# Tuning a nanobody against S-adenosylmethionine decarboxylase

The target is S-adenosylmethionine decarboxylase from Pseudomonadota, an enzyme of polyamine biosynthesis.

Target sequence: MKNLAPEVFRQRLLIEGKYEIEVHVETVHQFFDALLSGLEANAAGDAIVNSSIGQGKPENQGIEAFIPLIESGVALYTWELSGFISLIIYTCKAFDENKALKIVEEFFQLSQMEFKSF

Starting nanobody: QVQLQESGGGLVQTGGSLRLSCKASGRTDDIFKMAWSRQAPGKQREFVASIGAVVGITYYSGSVKGRFTVSRDNAKETVYLQMNDLKPEDSAVYYCAARLRLRSGSPRDDYDYWGRGTQVTVSS

A model of the two together, with the target as the first chain:
């Protein structure tokens, strides 16, 4: 993939995993609080956290969430029946990826975890 | 390297209490999760409780939930397991474990370091 703007710093971390806890809207709000505190990041606005009925398909039910950060954002999705979570941290400011991984694994009690920086 | 040393085991009557300690030494600032597991004679080792190093989220097996409490003293690099309302089926060697590295595809119970264990015996 060509770097079309080498002078623009970007750091991106995709994290996916299987969870066994119950995840509700408040769980995701609490997660965003823990993540921002741990990464010493600041919200740029309110988090959007919605339960989705998956267009009537139970396999697609879950949470769709986003929190804007100063020069950053975090998108998060869950699939309730699969116990699957996928989130991406996209920043224009460096953050500690190992710490982010620890927070996600710890908060959701992941039984399996995959991740990639790109 | 990390070394883990359990203490606090012993003999106790049914309904009694014990507090186990696990002191970590060495390269401890890389620890992101610590856990307690136990193994009774003739049985497989089973998960008991865990505590995260960053947020401090705790998790318990169903068999101990409500009776056991895991906690951490960061200043002393020590994790505790408070065991209340002990039952004969809680008798086992209790092991402390620490996980340092996050690897893609690693299972939840993939711990890097283990202690030597401390015996807990609950009599009738």
């Amino acid at each position: 993939m060509k770097n079309l703007a080498p002078e623009v710093f970007r750091q991106r971390l995709l994290i996916e995993g299987k969870y066994e806890i119950e995840v509700h809207v408040e769980t995701v709000h609490q997660f965003f609080d823990a993540l921002l505190s741990g990464l010493e990041a600041n919200a740029a606005g309110d988090a959007i956290v919605n339960s989705s009925i998956g267009q009537g398909k139970p396999e697609n039910q879950g949470i769709e969430a986003f929190i804007p950060l100063i020069e950053s954002g975090v998108a998060l999705y869950t699939w309730e029946l699969s116990g699957f979570i996928s989130l991406i941290i996209y920043t224009c400011k460096a953050f500690d990826e190992n710490k982010a991984l620890k927070i996600v694994e710890e908060f959701f009690q992941l039984s399996q975890m995959e991740f990639k920086s790109f | 390297q990390v070394q883990l040393q359990e203490s606090g085991g012993g003999l106790v009557q049914t309904g009694g209490s014990l507090r186990l300690s696990c002191k970590a030494s060495g390269r401890t600032d890389d620890i992101f999760k610590m856990a307690w597991s136990r193994q009774a004679p003739g049985k497989q080792r089973e998960f008991v409780a865990s505590i995260g190093a960053v947020v401090g989220i705790t998790y318990y097996s169903g068999s101990v939930k409500g009776r056991f409490t895991v906690s951490r003293d960061n200043a002393k690099e020590t994790v505790y397991l408070q065991m209340n309302d002990l039952k004969p089926e809680d008798s086992a060697v209790y092991y402390c474990a620490a996980r340092l590295r996050l690897r893609s595809g690693s299972p939840r119970d993939d711990y890097d370091y283990w202690g030597r264990g401390t015996q807990v015996t609950v009599s009738s």

The site is a target helix carrying Lys102, Glu105 and Glu106, the loop after it, and the strand from Ser111 to Phe115. The nanobody starts with CDR1 and CDR2 against the helix and CDR3 along the strand. Numbering is sequential along each chain rather than by an antibody scheme, and all mutations are in the binder. Every structure and every effect on binding here is computed, not measured.

## Round 1: Arg99Tyr

Arg99 in CDR3 only grazes target Glu105. With tyrosine there, the prediction is reduced binding, and the starting sequence remains the working design. The variant has no reliable pose; the positive charge may matter near this acidic helix even without close contact.

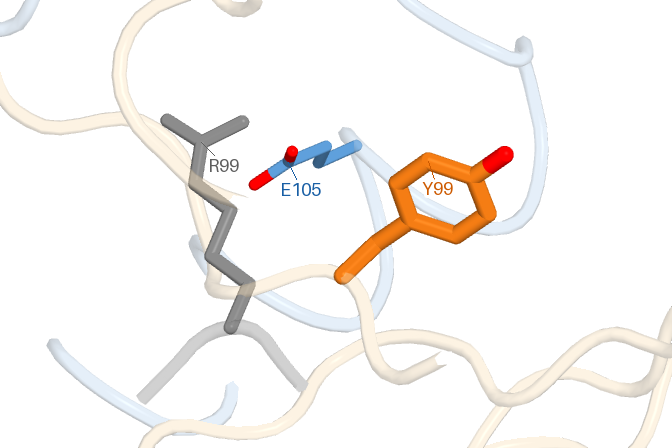
Arg99Tyr beside target Glu105, with the old side chain gray, the new one orange and the target blue. The close-ups each come from a single predicted structure, whose polar contacts are dashed; a bond that most other predictions lack is treated as absent in the text.

## Round 2: Arg101Tyr

Arg101, also in CDR3, has no persistent partner on the target. The tyrosine variant behaves as an improved binder in the model and becomes the working design. Tyr101 makes no steady contact either, and although binder Val55 now rests against target Ala34, the contacts do not clearly explain the gain.

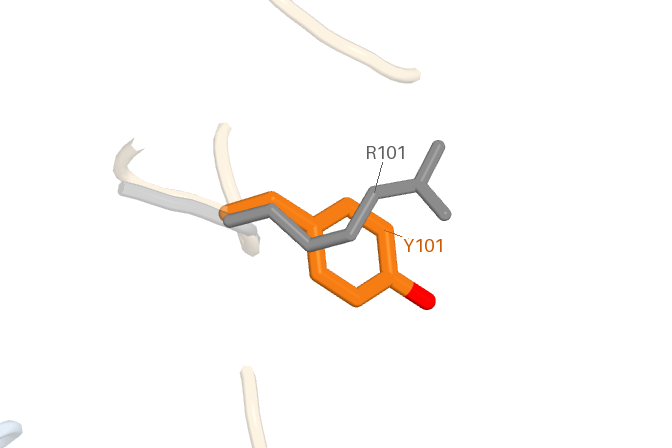
Arg101Tyr, with no target residue near enough to draw.

## Round 3: Arg108Gln

Arg108 in CDR3 forms a salt bridge with target Glu20, lies against Leu110 and Ser111, and pairs backbones with Ser111. With glutamine, predicted affinity falls sharply. No dependable pose emerges, suggesting that a shorter, neutral side chain cannot anchor the loop.

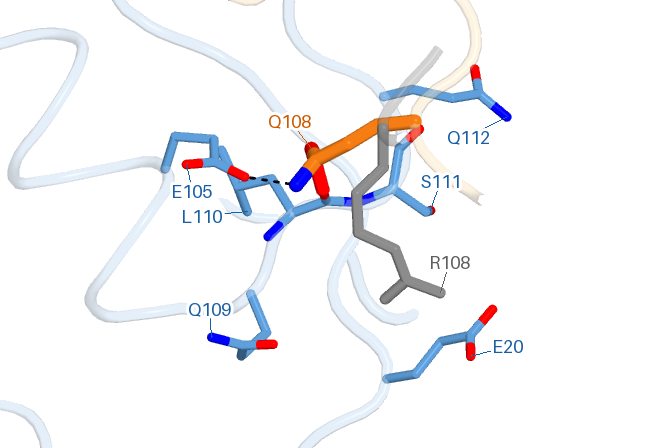
Arg108Gln among target Glu20, Leu110 and Ser111.

## Round 4: Ser50Tyr and Arg108Gly

Ser50 in CDR2 brushes target Gln109, while Arg108 holds the bridge to target Glu20. Against the working design, the double mutant is predicted to be worse. Its placement is uncertain. Losing the arginine is a plausible cause, but the tyrosine's share is unknown.

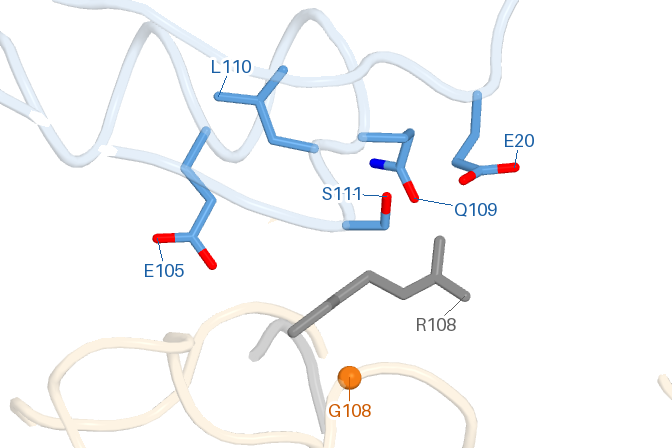
Arg108Gly near target Glu20, Leu110 and Ser111.

## Round 5: Gly52Ala, Ile57Arg and Arg103Leu

In CDR2, Gly52 skims target Glu106, and Ile57 lies against Glu106 and Phe107, its backbone hydrogen-bonded to the glutamate. Arg103 in CDR3 lightly meets target Met113 and Phe115. The computed effect on binding is strongly unfavorable. There is no trustworthy pose to inspect, though lost hydrophobic packing from Ile57 could contribute.

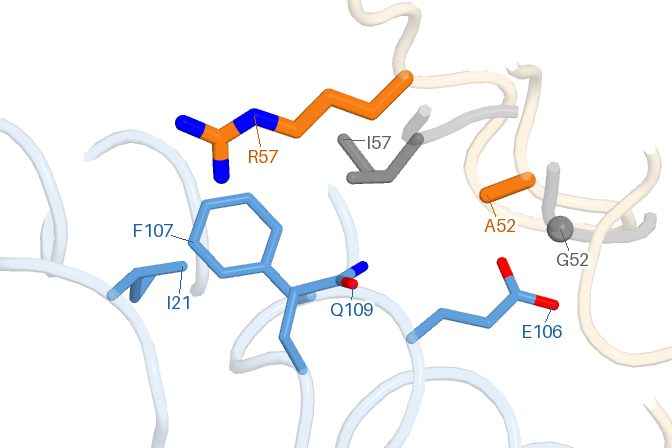
Ile57Arg and Gly52Ala near target Glu106, Phe107 and Gln109.

## Round 6: Ser104Pro

Ser104 in CDR3 hydrogen-bonds to target Glu114 and the backbone of Phe115, and also rests on Phe115. When proline is modeled, the complex is destabilized. Proline packs against both residues, and binder Phe32 gains contact with target Glu105, but the serine's hydrogen bonds are gone. Packing apparently cannot replace them.

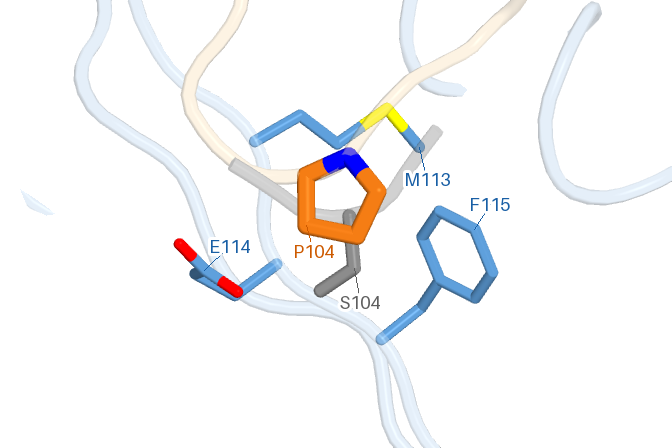
Ser104Pro against target Met113, Glu114 and Phe115.

## Round 7: Ile57Thr and Arg99His

Binder Ile57 covers target Glu106 and Phe107, and binder Arg99 sits at the edge of target Glu105. The prediction for this pair is greatly reduced binding. No clear pose results. Hydrophobic surface and positive charge are both diminished, and either could be responsible.

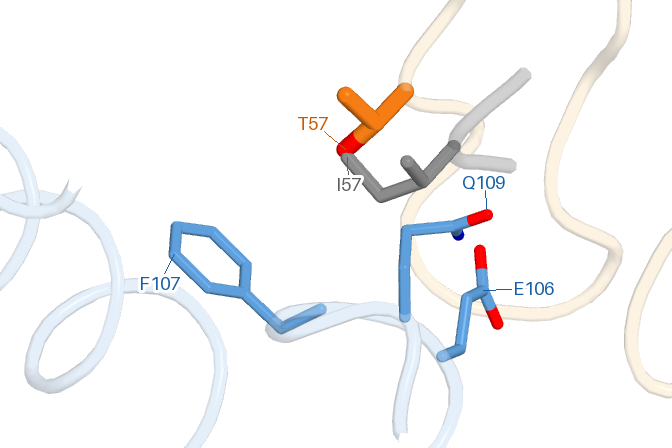
Ile57Thr beside target Glu106, Phe107 and Gln109.

## Round 8: Ser104Thr and Arg108Tyr

These CDR3 residues each engage a target glutamate, Ser104 with Glu114 and Arg108 with Glu20. The variant models as a severely compromised binder. It cannot be placed reliably. Tyrosine cannot form a salt bridge, but threonine's extra methyl group may also cost something.

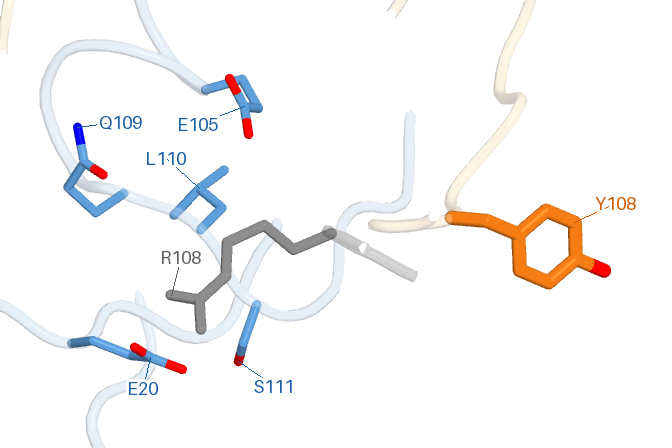
Arg108Tyr laid onto the earlier design's pose, near target Glu20, Leu110 and Ser111.

## Round 9: Tyr59Arg and Gly105Lys

Tyr59 in CDR2 leans on target Gln109, and Gly105 in CDR3 pairs backbones with target Met113. Expected affinity falls relative to the working design. The pose shifts, leaving Arg59 just reaching target Ile21 and Gln109, and Lys105 grazing target Gln112 without the backbone pairing. CDR1 finds new helix contacts, but its Lys33 loses a salt bridge to target Glu105. Disrupted strand pairing may be part of the cost.

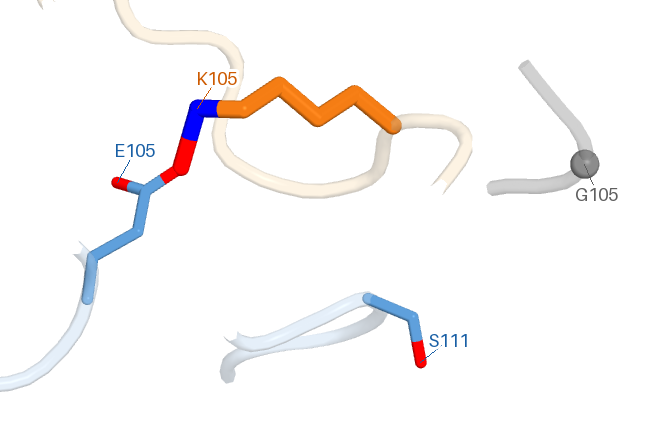
Gly105Lys near target Glu105 and Ser111, with the old binder laid onto the new pose.

## Round 10: Phe32Tyr, Arg99Tyr and Arg103Tyr

Phe32 in CDR1 packs against target Lys102, while the two arginines make glancing contacts with the helix and strand respectively. The computational verdict is strongly unfavorable. No convincing pose is found. Arg99Tyr was detrimental alone, so it probably contributes here.

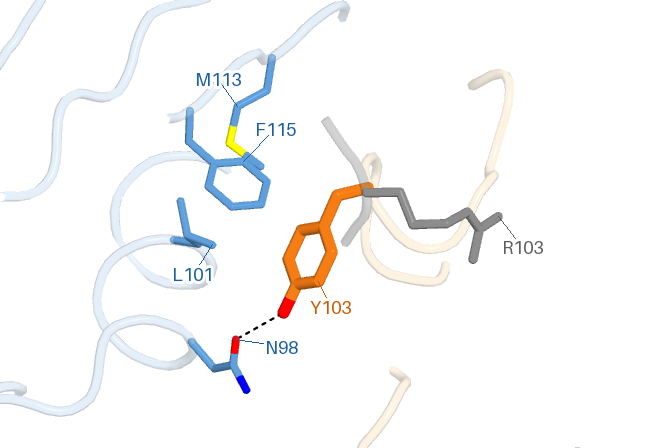
Arg103Tyr near target Asn98, Leu101, Met113 and Phe115.

## Round 11: Arg108Lys

This mutation keeps the charge with which binder Arg108 meets target Glu20. The modeled complex is less stable. Lysine only brushes target Glu20 and Gln109, the pairing with Ser111 disappears, and binder Lys33 loses its salt bridge as CDR1 contacts rearrange. Arginine's reach and broad guanidinium group seem to matter beyond charge alone.

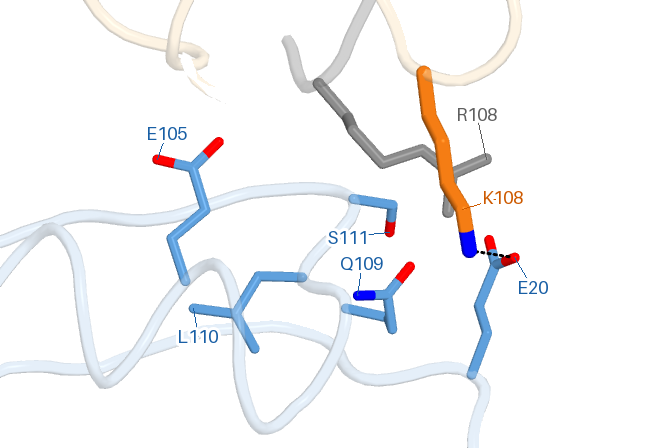
Arg108Lys among target Glu20, Gln109 and Ser111.

## Round 12: Lys33Asp, Arg99His and Gly105Leu

Binder Lys33 bridges to target Glu105, binder Arg99 grazes the same glutamate, and binder Gly105 pairs with target Met113. Together the mutations are predicted to weaken binding greatly. The pose is unresolved. Aspartate facing glutamate should be repulsive, though its effect is not isolated.

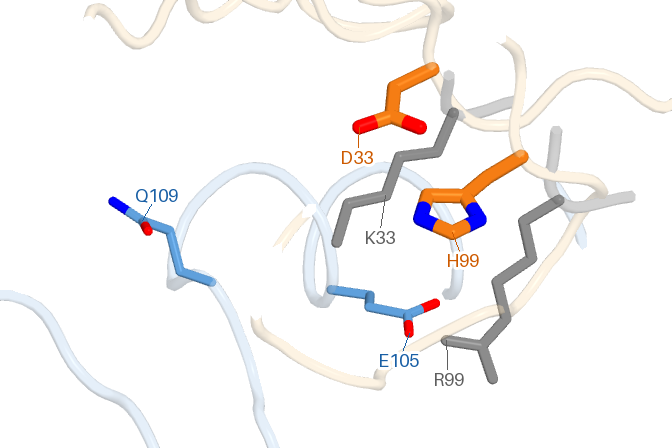
Lys33Asp and Arg99His near target Glu105 and Gln109.

## Round 13: Phe32Ser and Pro107Lys

Phe32 in CDR1 rests on target Lys102, and Pro107 in CDR3 scarcely reaches target Ser111. The variant is predicted to be an improved binder, so both mutations join Arg101Tyr in the working design.

Ser32 only skims target Glu105 and Glu106, while Lys107 packs against target Gln112. Binder Lys33 trades its salt bridge for a hydrogen bond to target Gln109. Target Glu106 gains a backbone hydrogen bond from binder Ala53 and packs with Val54 in place of Ile57. A smaller CDR1 residue or a freer CDR3 backbone might let the loops settle differently.

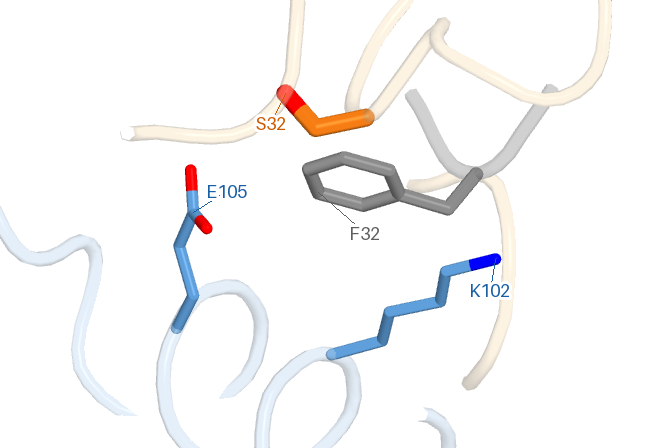
Phe32Ser beside target Lys102 and Glu105.

## Round 14: Gly52Val, Ala53Ser and Asp109Gly

In CDR2, Gly52 hardly contacts target Glu106, whereas the Ala53 backbone hydrogen-bonds to it. Asp109 in CDR3 has no steady partner. Predicted affinity rises sharply, and all three mutations enter the working design.

Val52 now packs against target Glu106, Ser53 keeps the backbone bond, and Gly109 makes no lasting contact. Binder Tyr101 gains packing and a hydrogen bond with that same glutamate, while the Gly56 and Ile57 backbones release it. A snugger fit around Glu106 may explain the gain, as might removing an acid near an acidic site; the mutations cannot be credited separately.

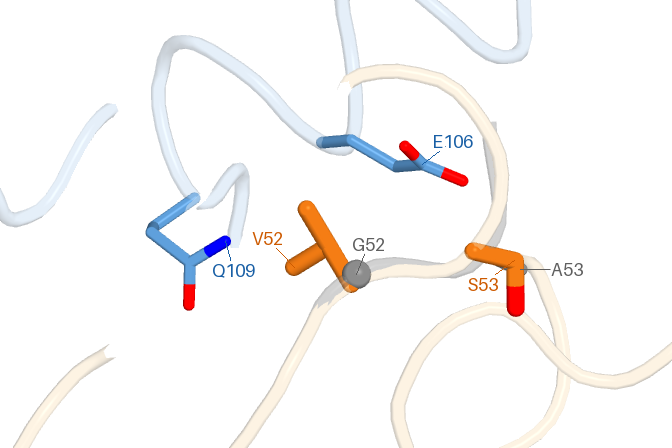
Gly52Val and Ala53Ser near target Glu106 and Gln109.

## Round 15: Ser53Tyr

Binder Ser53 holds target Glu106 through its backbone. Compared with the working design, the tyrosine variant is computed to be worse. The bond survives, so the contacts offer no explanation; perhaps the loop accommodates bulk poorly.

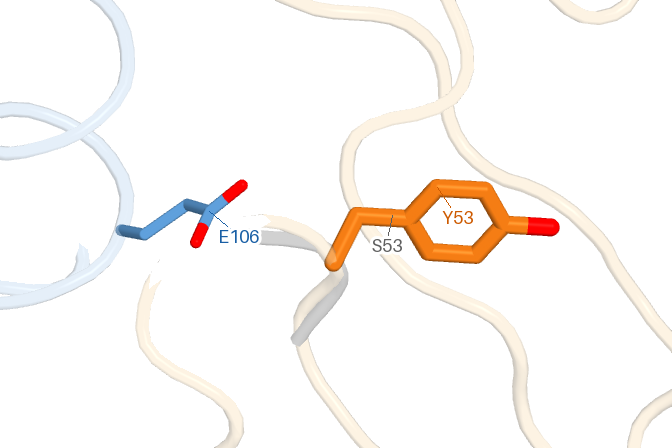
Ser53Tyr beside target Glu106.

## Round 16: Ser53Ile and Ser104Thr

Binder Ser53 bonds to target Glu106, while binder Ser104 bonds to target Glu114 and rests on Phe115. The predicted effect is unfavorable. Ile53 keeps its backbone bond, but Thr104 only brushes the strand, and binder Gly105 loses its pairing with target Met113. Branching at position 104 may disturb the fit despite the retained hydroxyl, though Ile53 could contribute.

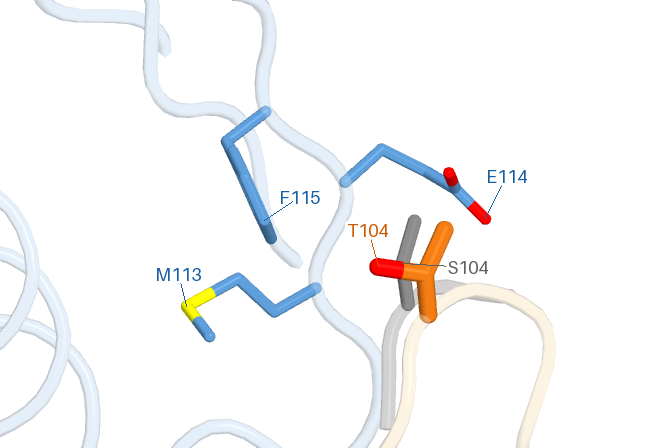
Ser104Thr against target Met113, Glu114 and Phe115.

## Round 17: Tyr101Gln

Binder Tyr101 now lies across target Lys102, Glu105 and Glu106, hydrogen-bonding to the last. Modeling glutamine here strongly destabilizes the complex. Gln101 still touches target Lys102 and bonds to Asn98, but leaves both glutamates, and binder Lys33 releases target Gln109. New contacts from binder Ser53, Tyr59 and Leu102 apparently cannot make up for the ring's broad surface and hydroxyl.

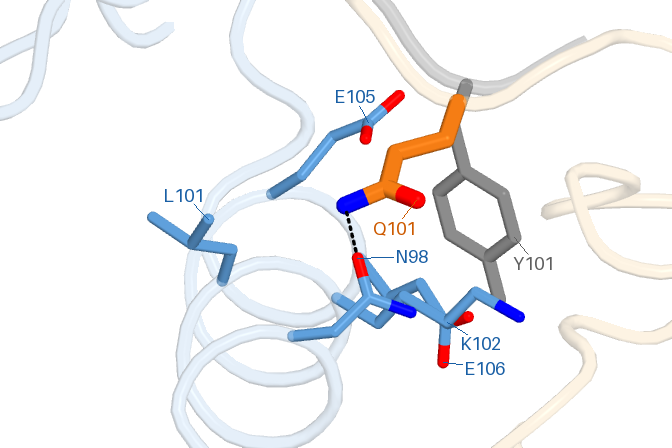
Tyr101Gln among target Asn98, Lys102, Glu105 and Glu106.

## Round 18: Ser53Phe and Arg103Gln

Binder Ser53 has its backbone bond to target Glu106, and binder Arg103 grazes target Met113. The prediction is reduced binding, so the working design stands. Both contacts persist, but binder Gly105 no longer pairs with Met113. The result fits a preference for a small residue at 53, without excluding an effect of Gln103.

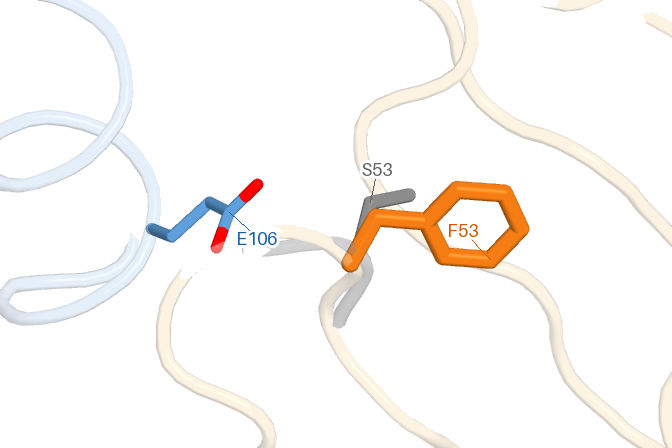
Ser53Phe beside target Glu106.

## The final design

The best design comes from round 14 and carries Phe32Ser, Gly52Val, Ala53Ser, Arg101Tyr, Pro107Lys and Asp109Gly. It is predicted to bind far better than the start, with a confidently modeled interface.

Final sequence: QVQLQESGGGLVQTGGSLRLSCKASGRTDDISKMAWSRQAPGKQREFVASIVSVVGITYYSGSVKGRFTVSRDNAKETVYLQMNDLKPEDSAVYYCAARLYLRSGSKRGDYDYWGRGTQVTVSS

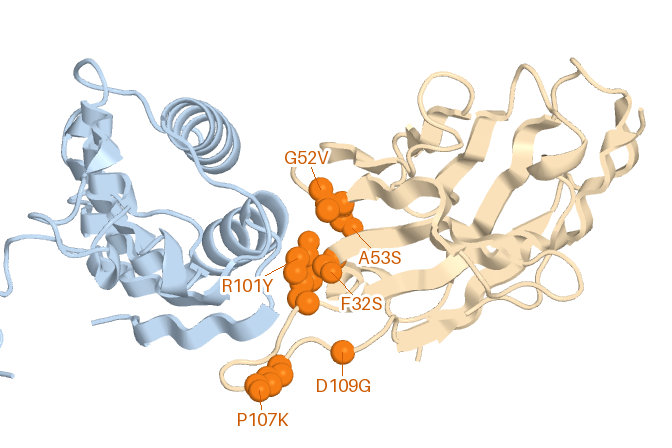
The final complex, with the target pale blue, the binder pale orange and the mutated side chains as orange spheres.

## What this target wants

On the helix, the predictions favor surrounding target Glu106 with backbone hydrogen bonds from binder residues 53 to 55, compact hydrophobic side chains at 52 and 54, and a tyrosine at 101. Nearby, binder Ile57 covers target Phe107, and binder Lys33 and Tyr59 meet target Gln109.

Along the strand, they favor serine at binder position 104 to bond with target Glu114, glycine at 105 to pair with target Met113, and arginine at 108. That arginine pairs backbones with target Ser111, and its salt bridge in the final model is to target Glu105 rather than Glu20. Binder Ser32, Val52, Ser53, Lys107 and Gly109 are supported only in combination.

The predictions argue against replacing binder Arg108, even with lysine, giving up the Tyr101 ring or the Ser104 hydrogen bond, and putting bulk at position 53. They also favor keeping Arg99: its direct contact is slight, yet every variant that replaces it fares worse.